Reshaping a minibinder for Endonuclease V

The target is Endonuclease V: MTRINLVPPEELSRQHLVAEYRELPRIFALVRAAQGKGLKPANLKAPTTYVLGRGHMLFFYDKCMFLLRRQQSLIREMRRRGYDPKFDYPNDLIVGLEQHWLGDYEPTNEARALNRARIKERS

The starting 65-residue binder: QSESSDENFSLFFKYYNIIAKLMKNGGSKEEIEEYYQKAKKYAKKSGNSEQLEAILEFIWEYIER

Co-folded model of the target and the binder:
């Protein structure tokens, strides 16, 4: 499964929605581990664009404000569907992160198309 | 008068962190709202105000429940 999607959560199947909801918070733990080692975004050999394979997670390390908003939107959609997500306060995910990890991200149409094609392949 | 986006983001993040701790530790909604208003003030002044205010909207929904 794609770990982080870019399409609106309402386009996701139950399986994809729940999977992303579970996986996305893991990136914050990886970023904390990198921070604890003294790494900074400049030290990462992260892709400069959204990718599906190698570097998928690294691409997001400095986009933690986007990731937080994404998690909030996943929770809202799960609530709308009646799934009752157990971890519905994602607000502390960014606590303790240095500001250089707290960047934003605006997906391009190309990145969304790549994600949508992957989702269709795995439906 | 505009302020630096980095300074405004830092103040937003300071108050956001307090809110997150209060929510985790069972702080009152009145106390959370006090810091929400401070975080919102600095979110509006930052260079990415729309994104920061969207994050705060999720907290506001909690206060209103």
């Amino acid at each position: 499964m794609t770990r982080i999607n870019l399409v609106p959560p309402e386009e996701l199947s139950r399986q994809h929605l729940v999977a992303e909801y579970r996986e996305l918070p893991r990136i914050f733990a990886l970023v904390r581990a990198a921070q604890g080692k003294g790494l900074k975004p400049a030290n990462l050999k992260a892709p400069t664009t959204y990718v599906l394979g190698r570097g998928h997670m690294l691409f997001f390390y400095d986009k933690c404000m986007f990731l937080l908003r994404r998690q909030q939107s996943l929770i809202r959609e799960m609530r709308r569907r009646g799934y009752d997500p157990k971890f519905d306060y994602p607000n502390d995910l960014i606590v303790g992160l240095e500001q250089h990890w707290l960047g934003d991200y605006e997906p391009t149409n190309e990145a969304r198309a790549l994600n949508r094609a992957r989702i269709k392949e795995r439906s | 008068q505009s302020e630096s986006s980095d300074e405004n983001f830092s103040l937003f993040f300071k108050y956001y962190n307090i809110i997150a701790k209060l929510m985790k530790n069972g702080g009152s909604k009145e106390e959370i709202e006090e810091y929400y208003q401070k975080a919102k003030k600095y979110a509006k002044k930052s260079g990415n105000s729309e994104q920061l205010e969207a994050i705060l909207e999720f907290i506001w929904e909690y206060i209103e429940r």

All structures and binding outcomes here are computed predictions, untested by experiment.

Q: What does A20N do in the binder's first helix?

A: It is predicted to bind better than the starting design. Alanine only rests against target D92, while asparagine also reaches target N91 and hydrogen-bonds to target Y89. A small amide plausibly suits this polar patch. This design becomes the incumbent.

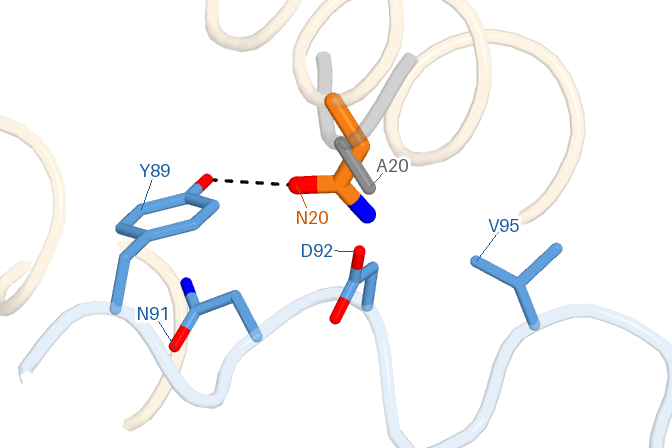
A20N near target Y89, N91, D92 and V95, with the old side chain gray, the new one orange and target residues blue. Only one of the repeated predictions is pictured each time, with dashes for its possible hydrogen bonds; the text goes by what most predictions agree on, which may be fewer bonds.

Q: How does M23I+Q51A+Y62T fare?

A: The combination is predicted to be beneficial and becomes the incumbent. Binder I23 and T62 both keep their predecessors' contact with target Y89. Alanine at 51 gives up glutamine's hydrogen bond to target D104 and only grazes that area. The contacts don't explain the gain, and no substitution can take sole credit.

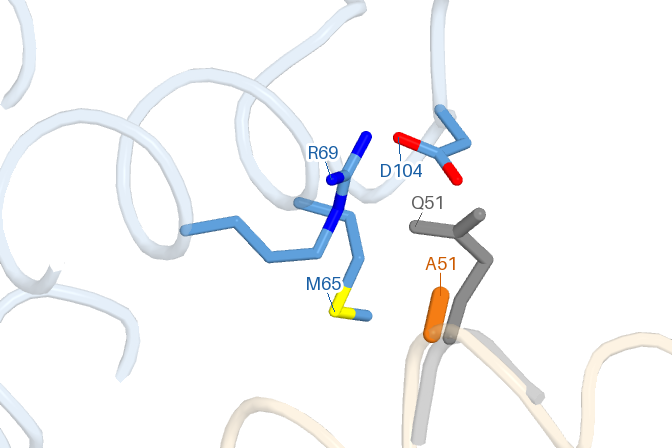
Q51A near target M65, R69 and D104.

Q: What about A51D+I55T+F58A, all in the third helix?

A: This design is predicted to bind far worse, with no reliable placement on the target. In the incumbent, binder I55 lies against target M65, L68, R69 and Q72, while F58 spans target Q72, I75, R76, P90 and N91. Shrinking both may remove too much nonpolar surface, and aspartate could repel target D104.

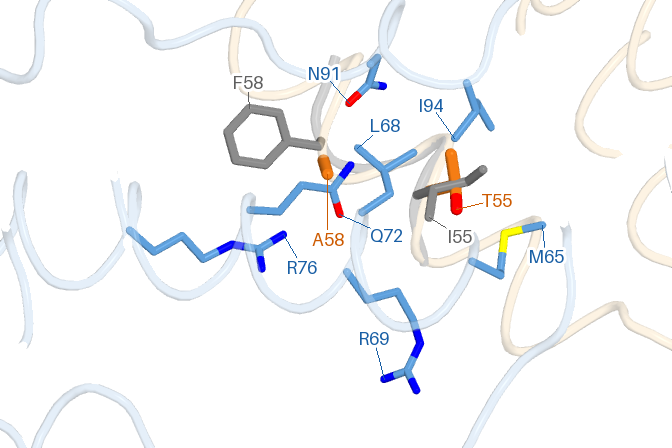
F58A and I55T, laid onto the earlier pose, near target M65, L68, R69, Q72, R76, N91 and I94.

Q: What happens with Y16L?

A: The predicted effect is strongly deleterious. Binder Y16 hydrogen-bonds to the backbone of target N91 and nestles against N91 and I94. Leucine hardly reaches either and has no hydroxyl, which probably accounts for the loss.

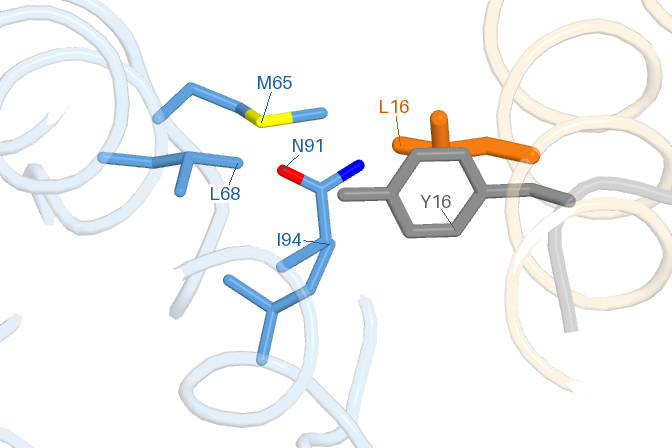
Y16L near target M65, L68, N91 and I94.

Q: And I59S?

A: Predicted binding is much worse, and the complex has no dependable arrangement. Binder I59 leans on target Y89. A small polar serine likely cannot replace that hydrophobic contact, and may also weaken the binder's own packing.

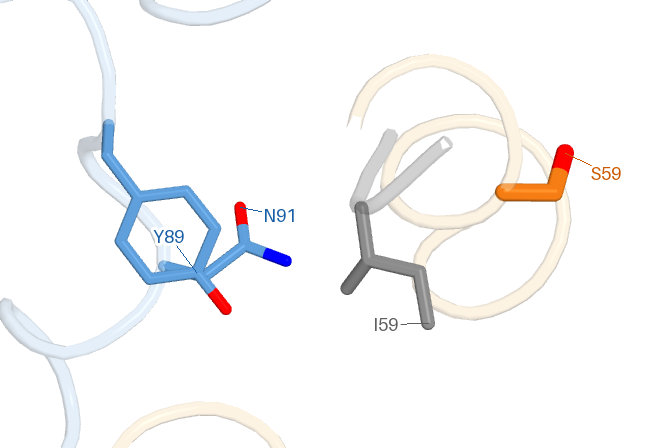
I59S, laid onto the earlier pose, near target Y89 and N91.

Q: How does F9N+F58H+I59V compare?

A: It is predicted to bind far worse, leaving the binder's position uncertain. Binder F9 had covered target Q99 and L102, F58 the patch around target I75 and P90, and I59 target Y89. Each replacement is smaller or more polar, but their effects cannot be separated.

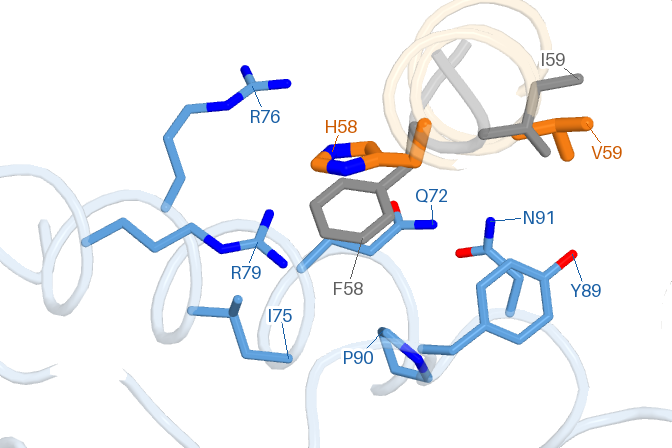
F58H and I59V near target Q72, I75, R76, R79, Y89, P90 and N91.

Q: What comes of Y16F+I55Q+I59R?

A: A large loss is predicted, with no trustworthy bound structure. The binder loses the hydroxyl that bonds to target N91, and polar side chains replace isoleucines facing target L68 and Y89. Any of these could contribute.

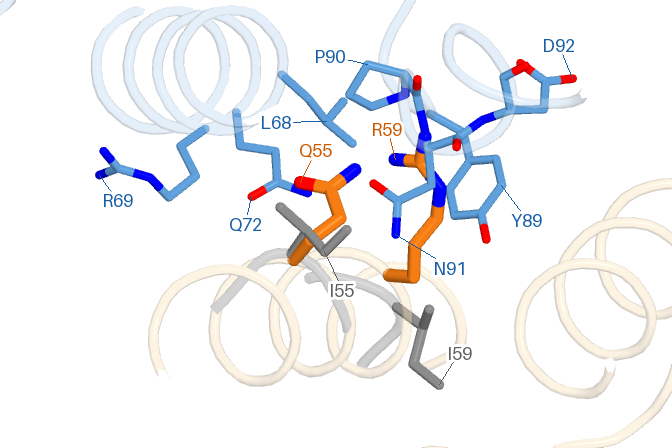
I55Q and I59R, laid onto the earlier pose, near target L68, R69, Q72, Y89, P90, N91 and D92.

Q: What does T62P do?

A: It is predicted to be highly deleterious. Threonine sits against target Y89, whereas proline merely brushes target F87 and Y89. The binder shifts, and its I55 leaves target M65 and L68. Proline lacks a backbone NH and may distort the end of the third helix.

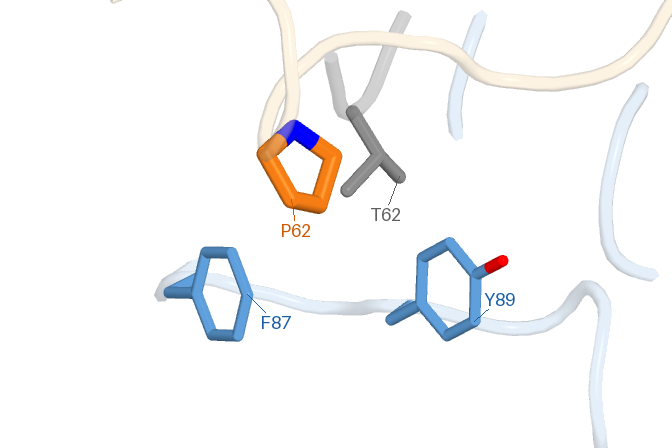
T62P near target F87 and Y89, with the old binder laid onto the new pose.

Q: What is the effect of F9Y?

A: The design is predicted to bind much worse. Phenylalanine lies on target Q99 and L102, but tyrosine contacts target M65 instead. Farther away, the backbone of binder I55 loses its hydrogen bond to target N91. The original site may not accommodate an added polar group.

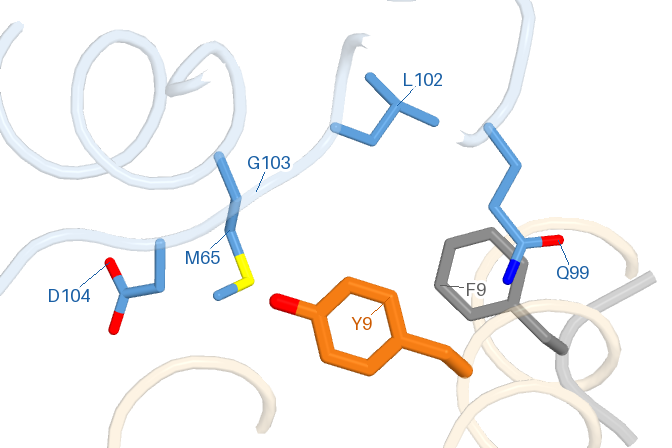
F9Y near target M65, Q99, L102, G103 and D104.

Q: And L52Y?

A: This substitution is predicted to be beneficial, making a new incumbent. Tyrosine touches target M65 as leucine did, and binder A51 now settles against target D104, though a little packing is lost elsewhere. Aromatic rings often pair well with methionine, a possible reason that the contacts alone don't establish.

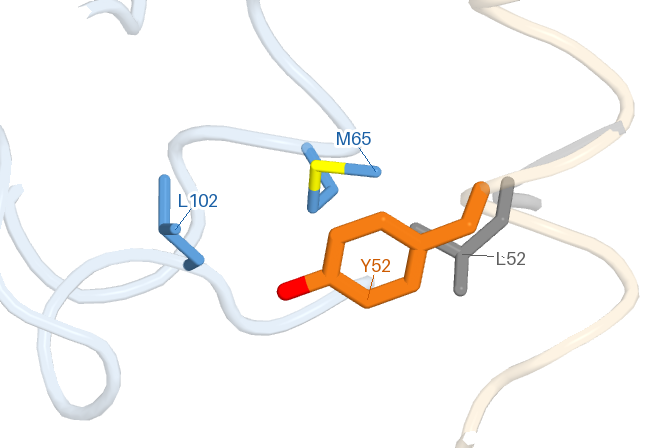
L52Y near target M65 and L102.

Q: How does F13H+N17V+I55T do?

A: It is predicted to bind worse. Histidine trades binder F13's packing on target I94 and L102 for a hydrogen bond to the backbone of target G96. Binder V17 still touches target V95, and T55 keeps isoleucine's contacts, though I59 leaves target Y89. The lost hydrophobic packing is a plausible but unisolated cause. Since this design still docks, I55T alone probably doesn't explain the earlier result for A51D+I55T+F58A.

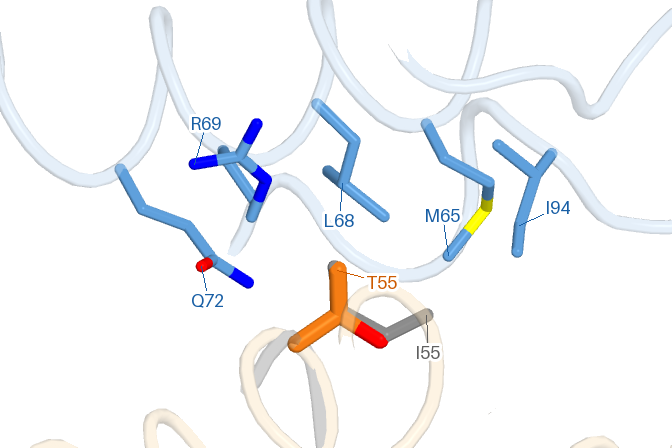
I55T near target M65, L68, R69, Q72 and I94.

Q: What about Y16F by itself?

A: The prediction is far worse binding. The ring still meets target N91 and I94, but the hydrogen bond to the N91 backbone is gone, and binder N17, A51 and I59 also lose contacts. Taken with Y16L, this suggests that the hydroxyl matters and hydrophobic bulk is not enough.

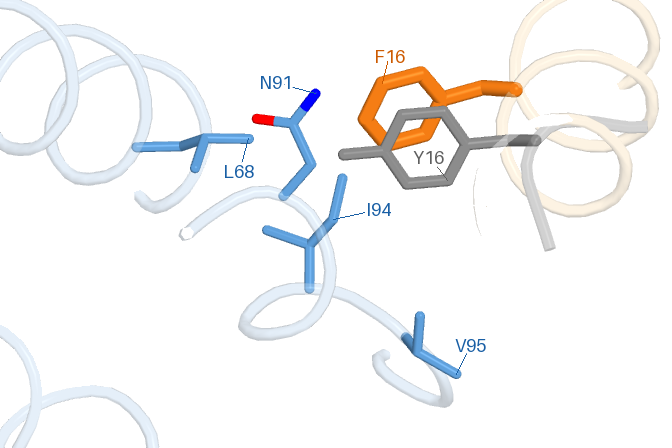
Y16F near target L68, N91, I94 and V95.

Q: Where does I23F+A51H+F58L land?

A: The set is predicted to be strongly deleterious, and no clear binding mode emerges. Larger side chains might crowd target Y89 from binder position 23, and target M65 and D104 from position 51. Leucine may also cover less than F58, which stretched from target Q72 to P90.

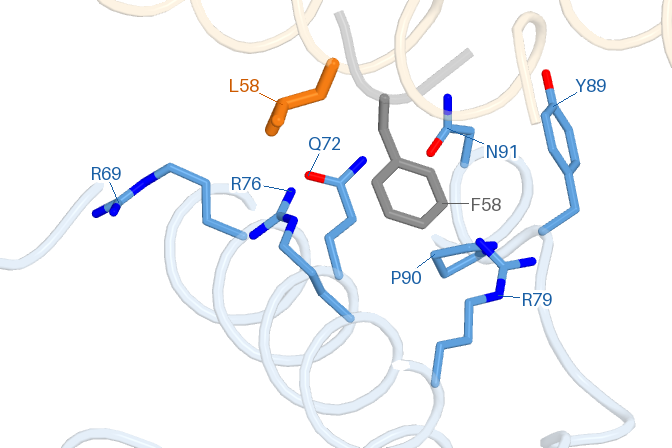
F58L near target R69, Q72, R76, R79, Y89, P90 and N91.

Q: How about N17H+Y52F+F58V?

A: Predicted binding falls sharply, with no convincing placement. The substitutions alter the binder's contacts with target V95, M65 and the broad patch under F58. Every design replacing F58 has failed to dock reliably, which points to that ring, although each carried other substitutions.

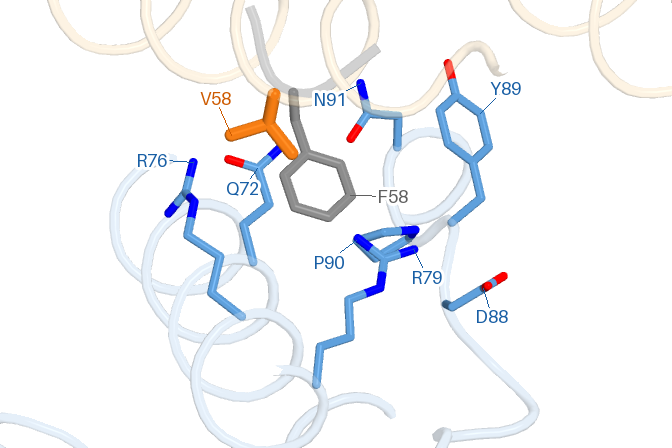
F58V, laid onto the earlier pose, near target Q72, R76, R79, D88, Y89, P90 and N91.

Q: What results from D6E+F13M+A51E?

A: This design is predicted to bind far worse. Binder position 6 loses only a faint touch on target Q99. Methionine at 13 just skims target I94 and V95, where phenylalanine packed on I94 and L102. Glutamate at 51 puts a negative charge beside target D104. Both poorer packing and repulsion may contribute.

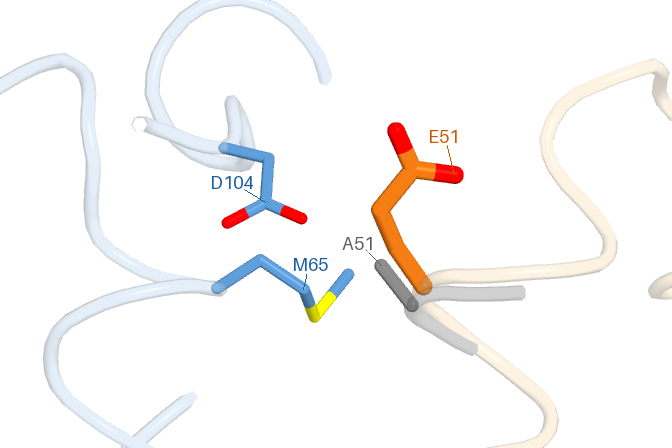
A51E near target M65 and D104.

Q: What does F9Q do?

A: It is predicted to be strongly deleterious. Glutamine hydrogen-bonds to target Q99 in place of the ring's packing, and binder A51 loses contact with target M65. As with F9Y, the site seems to prefer a wholly nonpolar side chain.

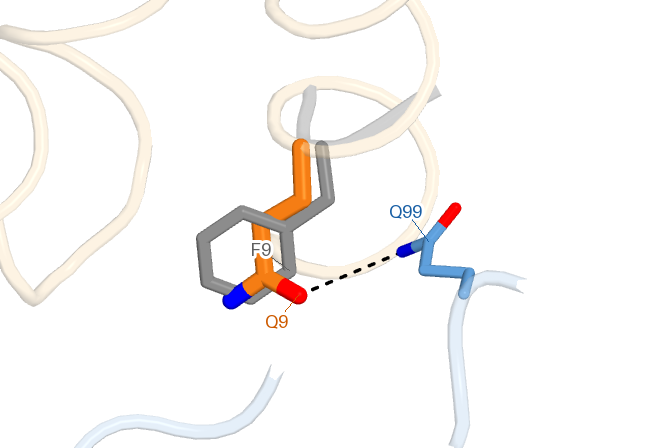
F9Q near target Q99, with the old binder laid onto the new pose.

The best design overall carries A20N+M23I+Q51A+L52Y+Y62T and is predicted to bind far better than the start, with a confidently modelled interface.

Its sequence: QSESSDENFSLFFKYYNIINKLIKNGGSKEEIEEYYQKAKKYAKKSGNSEAYEAILEFIWETIER

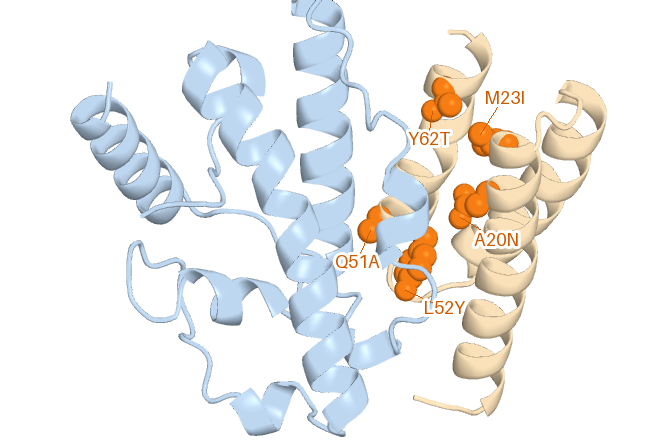
The final complex, with the target pale blue, the binder pale orange and side chains that differ from the start as orange spheres.

So what does this target want? On the binder's first helix, the predictions favor phenylalanine at 9 against target Q99, tyrosine at 16 bonding to the target N91 backbone, and asparagine at 20 bonding to target Y89 and D92. On the third helix, they favor tyrosine at 52 against target M65 and isoleucine at 59 against target Y89. Single substitutions support each of these choices.

Combined substitutions suggest, less firmly, keeping F13 on target I94 and L102, I55 on target M65 and L68, F58 across target Q72, I75, R76, Y89 and P90, and a small uncharged residue at 51. Binder I23 and T62 round out the packing on target Y89. Salt bridges from binder K24 to target D92 and binder E61 to target R76 persist, but neither position was varied.

The predictions argue against polar replacements at binder positions 9 and 59, removing the Y16 hydroxyl and placing proline at 62. Shrinking F58 or putting an acid beside target D104 also looks risky. At positions 9 and 13, designs that trade a ring's packing for a new hydrogen bond are predicted to bind worse.